The binder covers a largely helical surface of a Nif11 domain-containing protein from Desulfovibrionaceae. The site joins a stretch near the target's N-terminus with the end of another helix and the loop that follows it, and it mixes acidic and basic side chains with nonpolar ones.

Target sequence: MAMDNVRRLMVAIRTDEALKLALAKAPGQEAREAILREHDMHFTHDEFDAIIDHLHVQCQTHEEAERFHQFRLWWDFLRRT

The binder is an antibody Fv, which starts as: VH: QVQLQESGPGLVKPSETLSLTCTVSGFSVSSYGLHWVRQAPGKGLEWLGVIQPSGSTYYNTPFTSRLTISVDTSKNQFSLKLSSVTAADTAVYYCARLRPTLGSHWGQGTLVTVSS VL: EIVLTQSPDFQSVTPKEKVTITCRASQSEDGLFHWYQQKPDQSPKLLIKHASIPASGIPSRFSGSGSGTDFTLTINSLEAEDAATYYCQQVHDNLFTFGQGTKLEIK

Co-folded model of the target and the binder:
């Protein structure tokens, strides 16, 4: 389910530095989505956009909201390339 | 092919430092999080710590004052030092590459006995 | 500091029977959950990732479920080769925690 996969990625990049680097170095969104598929965390641009605000409003603490904000900025930056 | 191999003394005296090296092939030690895990005879797995590509280290709470994990990129090796050992530190020690979202590769393990 | 408590510690089972192993986390954390299998004299092997996704090559008789603090590994029709020790694992913020293990033997 795409919502589970967005959350899984957010959690994974805090621990898997190799994954975070691979996504950052990928030459475009098609390559990033291939990496996500390999890791069983695939979601599309449209799925991310549909889900991200829903996940944000579920945050219970300032710390959760800040982690989510940083993840969102990071992923949005990658998608422009 | 990804391979990891532990090496080091099989016998260490109490109060001394246990020192092990993991030699890896098929990937660079600087590219992935690299782990030490141990297993006392007849007991379960105990995660010790990880060194990440950034050089940051994270240790299991009971070991924070005694454990050092480091990398030697020129030899493609990473190492474990555990100070002030006792008989409770007798275990099989594994080095491993644990990918939280993909899979794992483990060494075969090496038994270290702490005895006078 | 999360403790993972598995149940049971040990079970002797008949082939073809269904086996259920549980894992309870001491705290509800936003983490990744996995199951490992370790056969005698072997290194551990990843069995189930993300609580419910079988790793590559894992037989369909293995399944996982759960979220939050309560997780379950199920073997729907036990085979002789499934005699092993099973460990749950949680990964959160660069901390990797294993449960104490559940040893399965064949009657």
């Amino acid at each position: 389910m795409a919502m589970d996969n967005v959350r899984r990625l957010m959690v994974a990049i805090r621990t898997d530095e190799a994954l975070k680097l691979a996504l950052a170095k990928a030459p475009g969104q098609e390559a990033r989505e291939a990496i996500l598929r390999e890791h069983d965390m695939h979601f599309t641009h449209d799925e991310f956009d549909a889900i991200i605000d829903h996940l944000h409003v579920q945050c219970q603490t300032h710390e959760e909201a800040e982690r989510f904000h940083q993840f969102r900025l990071w992923w949005d930056f990658l998608r422009r390339t | 092919q990804v391979q990891l191999q532990e090496s080091g003394p099989g016998l260490v005296k109490p109060s001394e430092t246990l020192s092990l090296t993991c030699t890896v092939s098929g990937f660079s030690v600087s590219s992935y999080g690299l782990h030490w895990v141990r297993q006392a005879p007849g007991k379960g797995l105990e995660w010790l710590g990880v060194i990440q590509p950034s050089g940051s280290t994270y240790y299991n709470t009971p070991f924070t004052s005694r454990l050092t994990i480091s990398v030697d990129t020129s030899k493609n090796q990473f190492s474990l030092k555990l100070s002030s050992v006792t008989a409770a530190d007798t275990a099989v020690y594994y080095c491993a590459r644990l990918r939280p979202t993909l899979g794992s590769h483990w060494g075969q393990g090496t038994l270290v006995t702490v005895s006078s | 500091e999360i403790v993972l408590t598995q149940s049971p510690d040990f079970q002797s089972v008949t082939p073809k029977e269904k086996v259920t192993i549980t894992c309870r986390a001491s705290q509800s954390e936003d983490g990744l959950f996995h199951w490992y299998q370790q056969k005698p004299d072997q290194s551990p092997k990843l069995l189930i990732k993300h609580a419910s996704i079988p790793a590559s090559g894992i037989p369909s008789r293995f399944s996982g479920s759960g979220s939050g603090t309560d997780f379950t590994l199920t073997i729907n029709s036990l085979e002789a080769e499934d005699a092993a020790t099973y460990y749950c694992q949680q990964v959160h913020d660069n901390l990797f925690t294993f449960g104490q293990g559940t040893k399965l033997e064949i009657k």

All structures and binding outcomes here come from computation, and none has been measured. Numbering runs sequentially along each chain rather than by an antibody scheme. Binder residues are marked heavy-chain or light-chain, and unmarked ones belong to the target. Each mutant is made from and compared with the parent, the best design up to that point.

One would expect the mutant with heavy-chain Y32R and heavy-chain L102N to bind far more weakly than the parent. The CDR-H1 tyrosine rests against A18, and the CDR-H3 leucine against E38 and H39. Their replacements only graze A18 and E38, and neighboring CDR-H3 packing against D16 and M41 is lost too. A new salt bridge from light-chain D30 to R67 apparently cannot make up for this. Neither edit is kept.

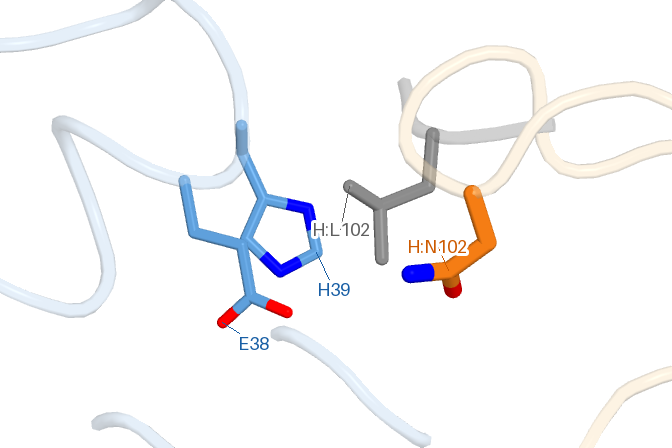
Heavy-chain L102N beside E38 and H39, with the old side chain gray, the new one orange and target residues blue. Dashes in these pictures mark polar contacts in a single prediction; the text goes by what most predictions agree on, which may be fewer bonds.

Heavy-chain S104A is predicted to be affinity-preserving. Neither serine nor alanine at this CDR-H3 position keeps up any contact with the target, so the hydroxyl seems to contribute little. The parent stays as it is.

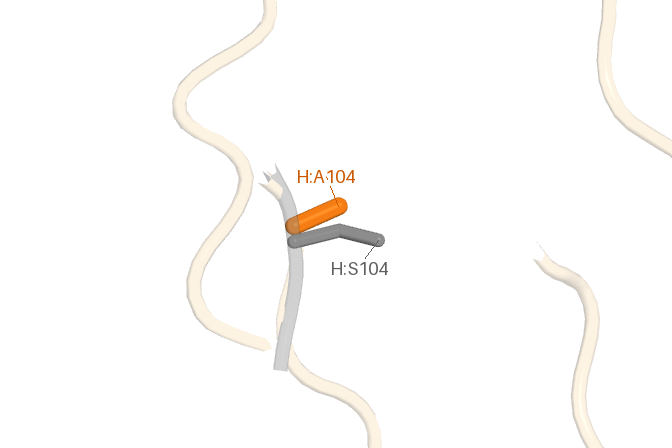
Heavy-chain S104A, with no target residue near enough to draw.

For light-chain V91Y, the computed binding verdict is strongly unfavorable. The CDR-L3 valine sits against T15, whereas the tyrosine mutant cannot be placed reliably on the target. Light-chain N94 and light-chain F96 also crowd around T15, so there may be no room for another ring. Valine stays.

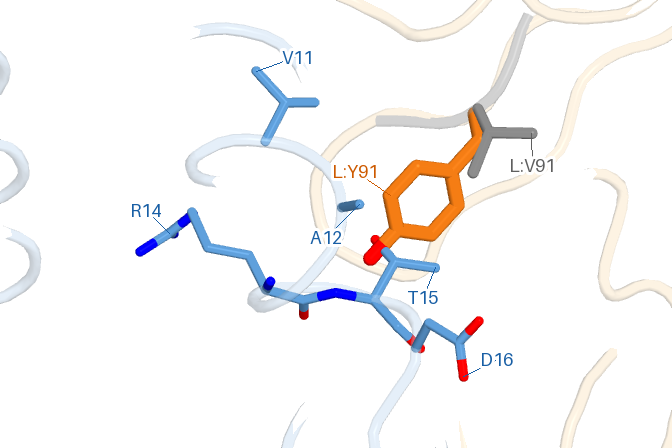
Light-chain V91Y laid onto the parent's pose, near V11, R14, T15 and D16.

Once light-chain G31Y is made, the binder is expected to grip the target far more loosely than the parent does. This CDR-L1 glycine just brushes V11, and with tyrosine no dependable binding arrangement emerges. The ring may collide with the target helix, or the loop may need glycine's backbone freedom. The edit is dropped.

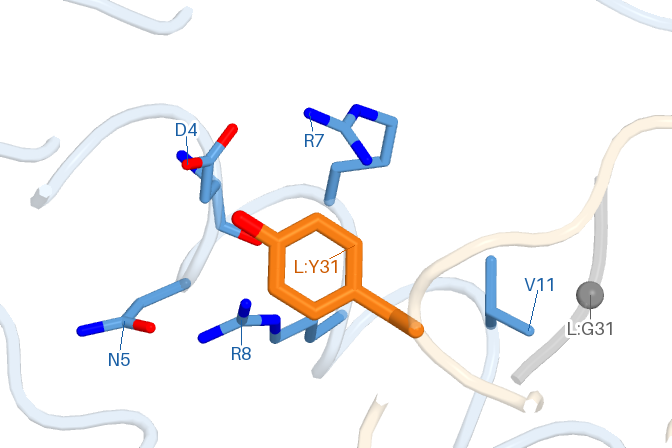
Light-chain G31Y laid onto the parent's pose, near R7, R8 and V11.

Light-chain F33Y gives a much worse binder in the prediction. The CDR-L1 phenylalanine has no lasting contact with the target, and the mutant's placement is uncertain, so contacts do not explain the result. One possibility is that the added hydroxyl disturbs the packing that supports the loop. Phenylalanine is retained.

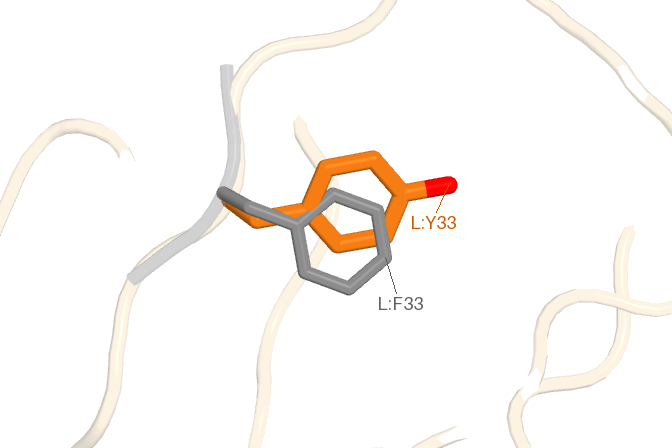
Light-chain F33Y laid onto the parent's pose, with no target residue close enough to show.

The light-chain F96K edit sharply decreases the binder's modelled affinity. In the parent, this CDR-L3 ring lies against T15; with lysine, the complex has no well-defined geometry. Trading a broad nonpolar face for a flexible, charged chain probably spoils the fit around the threonine and may bury an unpaired charge. The parent is unchanged.

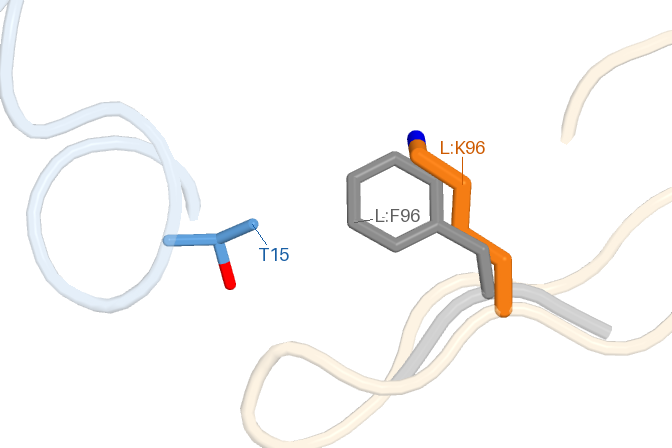
Light-chain F96K laid onto the parent's pose, beside T15.

One would expect the heavy-chain G103D mutant to bind far more tightly than the parent. Neither residue at this CDR-H3 position steadily touches the target. The new contacts appear in CDR-L2, where light-chain H50 gains a hydrogen bond to the H39 backbone and settles against M41. The effect therefore looks indirect: aspartate may stiffen CDR-H3 or adjust how it meets the light chain. This mutant becomes the parent.

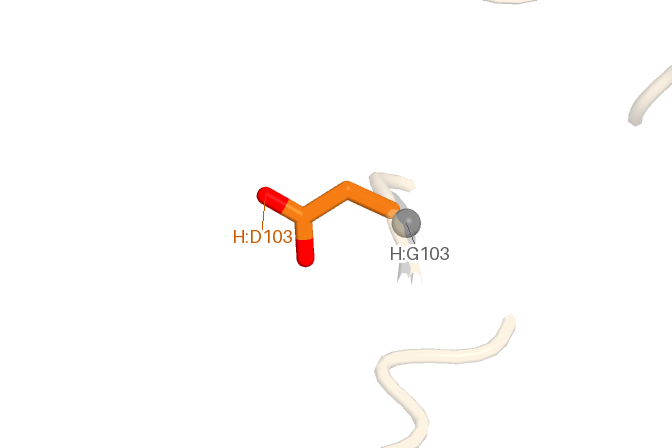
Heavy-chain G103D, with no target residue within drawing range.

The mutant pairing heavy-chain S54T with heavy-chain T101D is predicted to be strongly affinity-lowering. The CDR-H2 serine hydrogen-bonds to E17 through both backbone and side chain, while the CDR-H3 threonine hydrogen-bonds to H39 and nestles against H39 and M41. The mutant has no trustworthy bound structure. Aspartate may be unwelcome near the acidic D16 and E38, and an added methyl could disturb the bonds to E17, but the effects cannot be separated. Both edits are dropped.

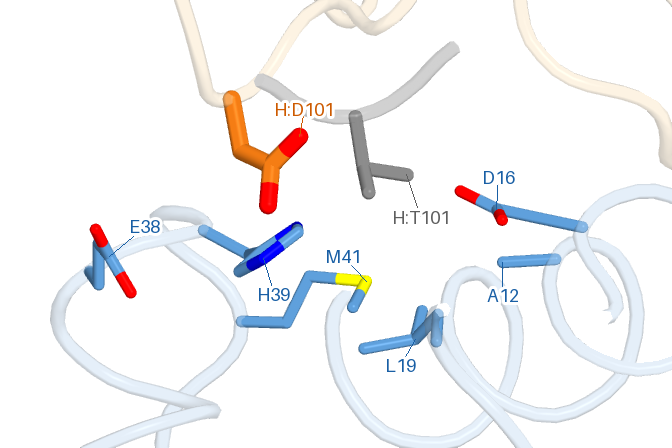
Heavy-chain T101D laid onto the parent's pose, near D16, E38, H39 and M41.

For heavy-chain T101Q, the computed verdict is strongly unfavorable. Threonine supplies a hydrogen bond and close packing at H39 and M41, but with glutamine the binder finds no convincing position. Glutamine is uncharged and can also form hydrogen bonds, which suggests that length and shape matter here. Threonine stays.

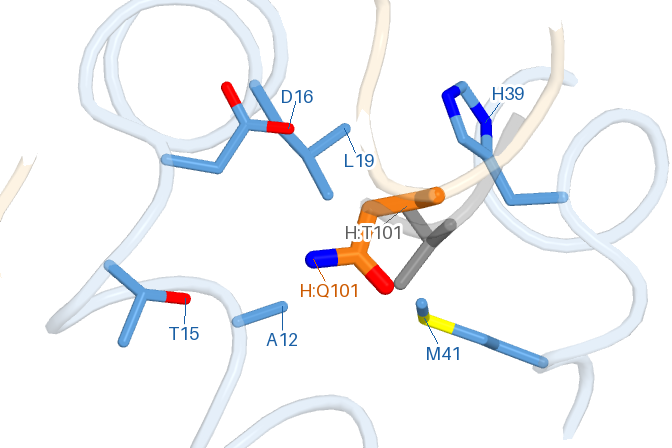
Heavy-chain T101Q among D16, L19, H39 and M41.

With heavy-chain T101N in place, the binder is expected to hold the target far more loosely than the parent does. Asparagine still lies against M41 but loses the hydrogen bond and packing with H39. Packing also lapses between heavy-chain Y32 and A18, light-chain L32 and R8, and light-chain K49 and D40. Even a polar residue of similar size seems unable to match threonine's compact pairing of hydroxyl and methyl. The edit is not kept.

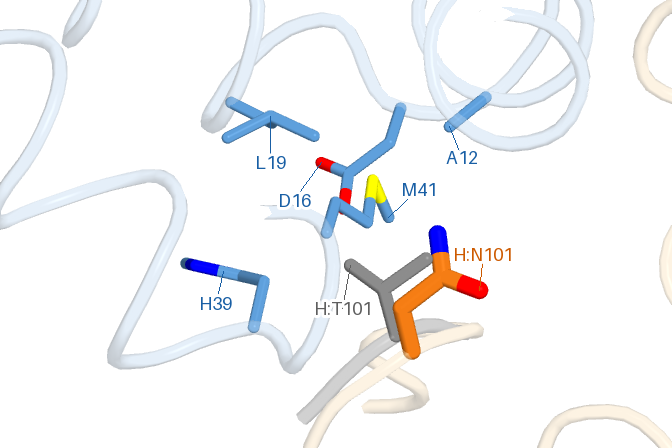
Heavy-chain T101N among A12, D16, L19, H39 and M41.

Light-chain G31E with light-chain H50E gives a worse predicted binder. The CDR-L1 glutamate only skims V11 and T15. The CDR-L2 glutamate forms a salt bridge with R8, replacing a histidine that spans R8, M41 and the H39 backbone. Elsewhere, heavy-chain R99 pairs with E38 and light-chain D30 with R14, but heavy-chain Q52 loses its hydrogen bond to T15 and heavy-chain T101 its packing with H39. The added charge pairs appear to be worth less than the fit they displace. Neither edit goes forward.

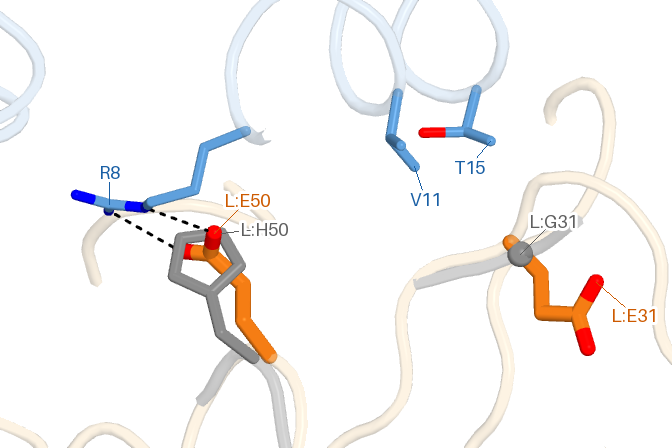
Light-chain H50E and light-chain G31E near R8, V11 and T15, with the parent laid onto the mutant's pose.

Together, heavy-chain Y32K and heavy-chain L102N decrease the modelled affinity. Lysine hardly reaches A18, where tyrosine sits closely. Asparagine stays against H39 and hydrogen-bonds to the E38 backbone, while heavy-chain P100 gains contact with T15 and light-chain H50 loses M41. As with the earlier edits at these positions, polar replacements seem a poor trade for aromatic and aliphatic packing, though neither position is tested alone. The parent stands.

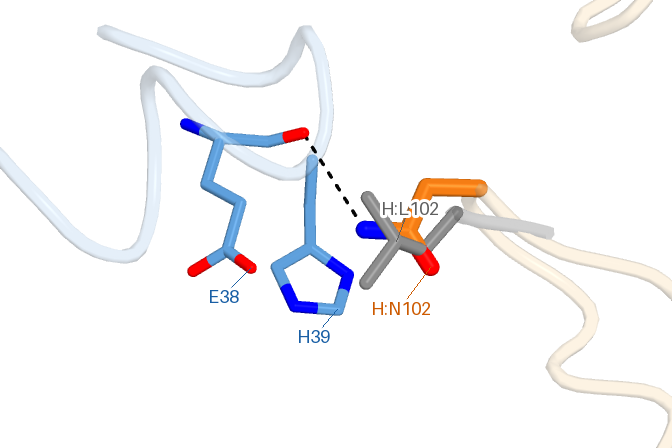
Heavy-chain L102N next to E38 and H39.

One would expect the mutant carrying heavy-chain S31N and heavy-chain R99G to bind far more weakly than the parent. The CDR-H1 serine only brushes A18. The CDR-H3 arginine, salt-bridged to D16 in the starting design, touches D16 and H39 lightly in this parent. The mutant's bound position is unresolved, and such faint contacts hardly explain the drop. Glycine might loosen the loop or remove a useful positive charge near acidic residues, but either edit could contribute. Both are discarded.

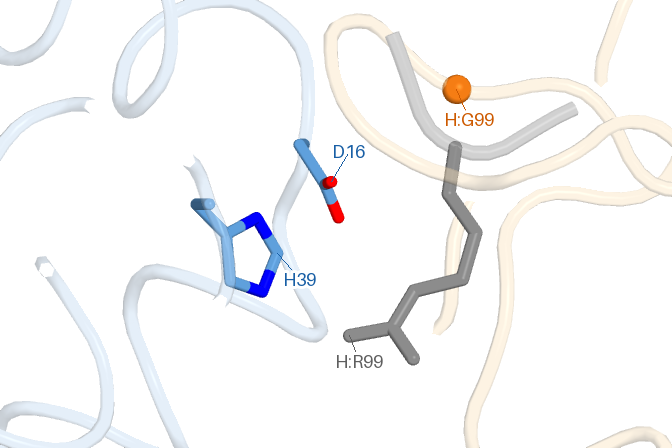
Heavy-chain R99G laid onto the parent's pose, near D16 and H39.

Heavy-chain P53R is computed to be strongly affinity-lowering. The CDR-H2 proline presses against E17, and the arginine mutant yields no reliable complex. Although arginine could in principle pair with that glutamate, proline's rigid ring probably matters more, shaping the loop so that its neighbors reach T15 and E17. Proline is retained.

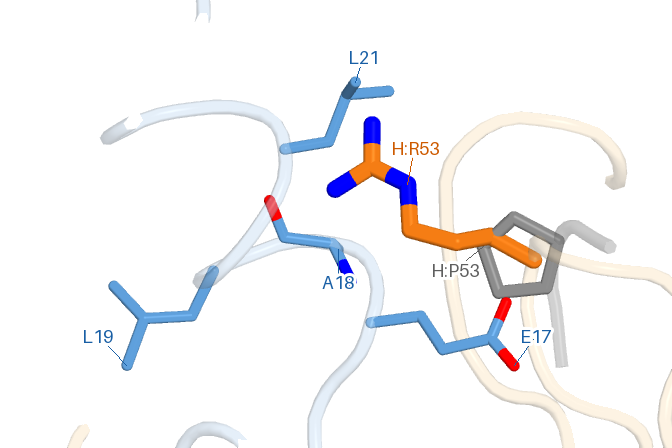
Heavy-chain P53R laid onto the parent's pose, near E17, A18, L19 and L21.

For heavy-chain Q52Y, the predicted binding verdict is heavily unfavorable. This CDR-H2 glutamine hydrogen-bonds to the T15 backbone and lies along E17. With tyrosine, it is unclear how the binder would sit. A stiff, bulky ring likely cannot put a hydrogen-bond donor where the amide does. Glutamine stays.

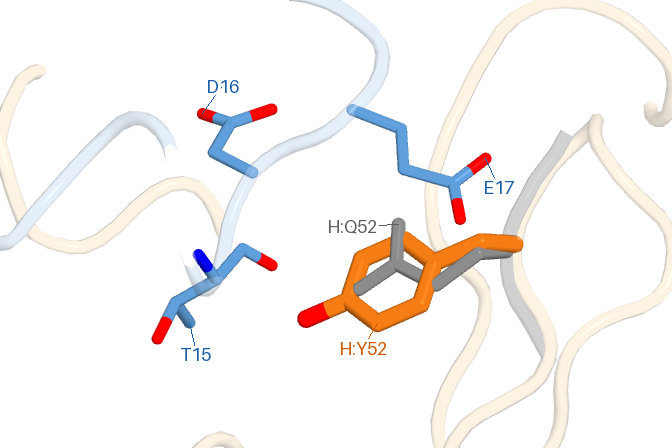
Heavy-chain Q52Y laid onto the parent's pose, near T15, D16 and E17.

Once heavy-chain S31A and light-chain D30I are made, the binder is expected to grip far more loosely than the parent. The serine has only glancing contact with A18, as does the CDR-L1 aspartate with R7 and V11. The mutant cannot be positioned with confidence, and these contacts offer little explanation. Losing a negative charge near the target's arginines may play a part, but the edits are not separated. Neither is kept.

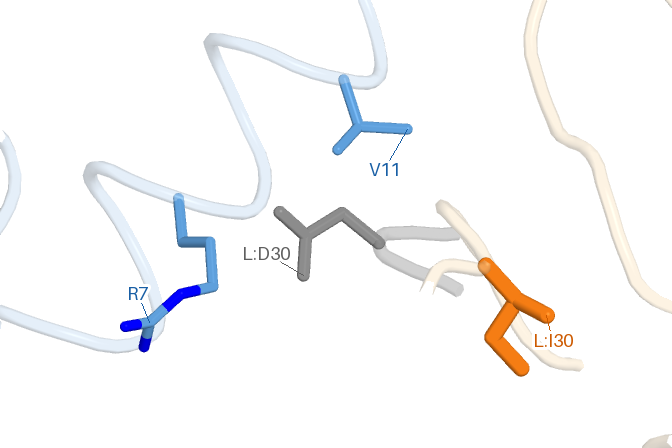
Light-chain D30I laid onto the parent's pose, near R7 and V11.

Light-chain I53E brings essentially no change in predicted binding. The CDR-L2 isoleucine leans on D40, and glutamate keeps that contact despite bringing like charges together. Solvent exposure or the positive charge of light-chain K49, which pairs with D40, may soften the repulsion. The parent keeps isoleucine.

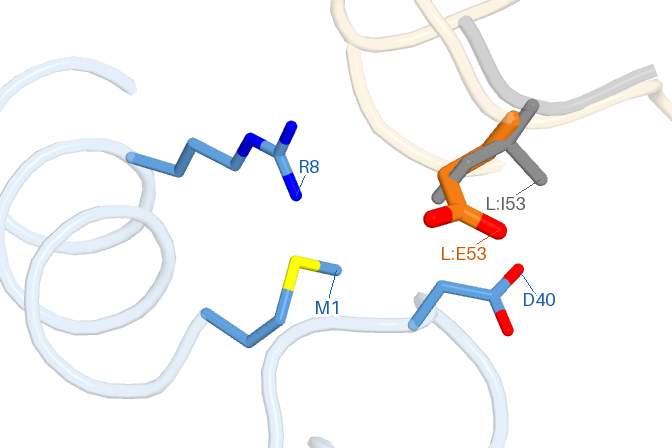
Light-chain I53E near M1, R8 and D40.

Combining heavy-chain S104A with light-chain A55L increases the binder's modelled affinity. Neither position, in CDR-H3 and CDR-L2 respectively, has a persistent target contact before or after, and light-chain H50 loses its packing against M41, so contacts do not account for the gain. Leucine may improve packing within the Fv. However, it is never tested alone, and the neutral result for heavy-chain S104A comes from a different parent, so the gain belongs to the pair. Both edits are carried forward.

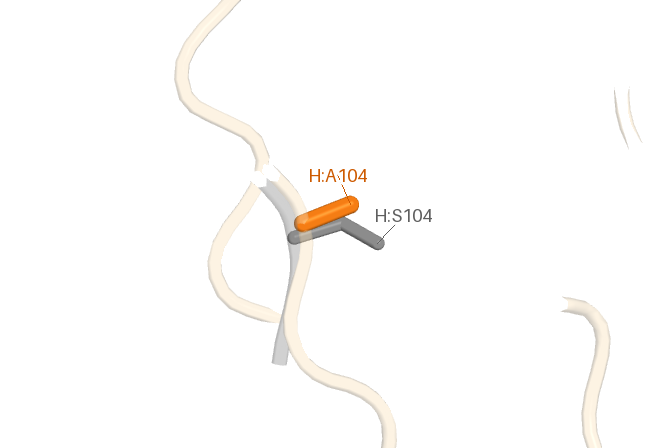
Heavy-chain S104A, with no target residue close enough to appear.

The best design overall carries heavy-chain G103D, heavy-chain S104A and light-chain A55L. It is predicted to bind far better than the starting design, and its interface is modelled with confidence.

Final sequence: VH: QVQLQESGPGLVKPSETLSLTCTVSGFSVSSYGLHWVRQAPGKGLEWLGVIQPSGSTYYNTPFTSRLTISVDTSKNQFSLKLSSVTAADTAVYYCARLRPTLDAHWGQGTLVTVSS VL: EIVLTQSPDFQSVTPKEKVTITCRASQSEDGLFHWYQQKPDQSPKLLIKHASIPLSGIPSRFSGSGSGTDFTLTINSLEAEDAATYYCQQVHDNLFTFGQGTKLEIK

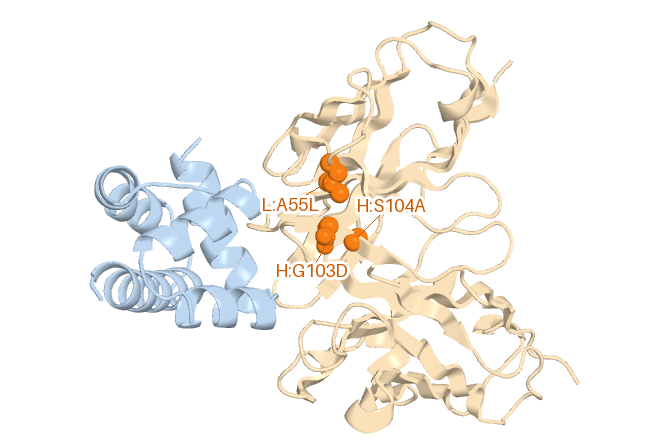
The whole final complex, with the target pale blue, the binder pale orange and the side chains that differ from the start as orange spheres.

Against this target, the predictions favor a close fit around T15, E17 and H39. At T15, that means a compact nonpolar residue at light-chain 91, an aromatic ring at light-chain 96 and a glutamine at heavy-chain 52 to reach the target backbone. At E17, they favor proline at heavy-chain 53, beside the hydrogen-bonding heavy-chain S54. At H39, they favor threonine at heavy-chain 101 and, on the weaker evidence of paired edits, leucine at heavy-chain 102 and histidine at light-chain 50. Unedited residues complete the modelled interface: light-chain L32 covers R8, V11 and A12, light-chain N94 hydrogen-bonds to R14 and T15, light-chain D93 pairs with R14 and R67, and light-chain K49 pairs with D40.

The predictions disfavor tyrosine at light-chain 31, 33 or 91 or at heavy-chain 52, and they disfavor exchanging snug contacts at T15, E17 or H39 for charged side chains, even with an opposite charge nearby. The contact between light-chain 53 and D40 is more forgiving. The computed gains come from keeping the contact residues and changing positions that appear to support them: aspartate at heavy-chain 103, and alanine at heavy-chain 104 together with leucine at light-chain 55.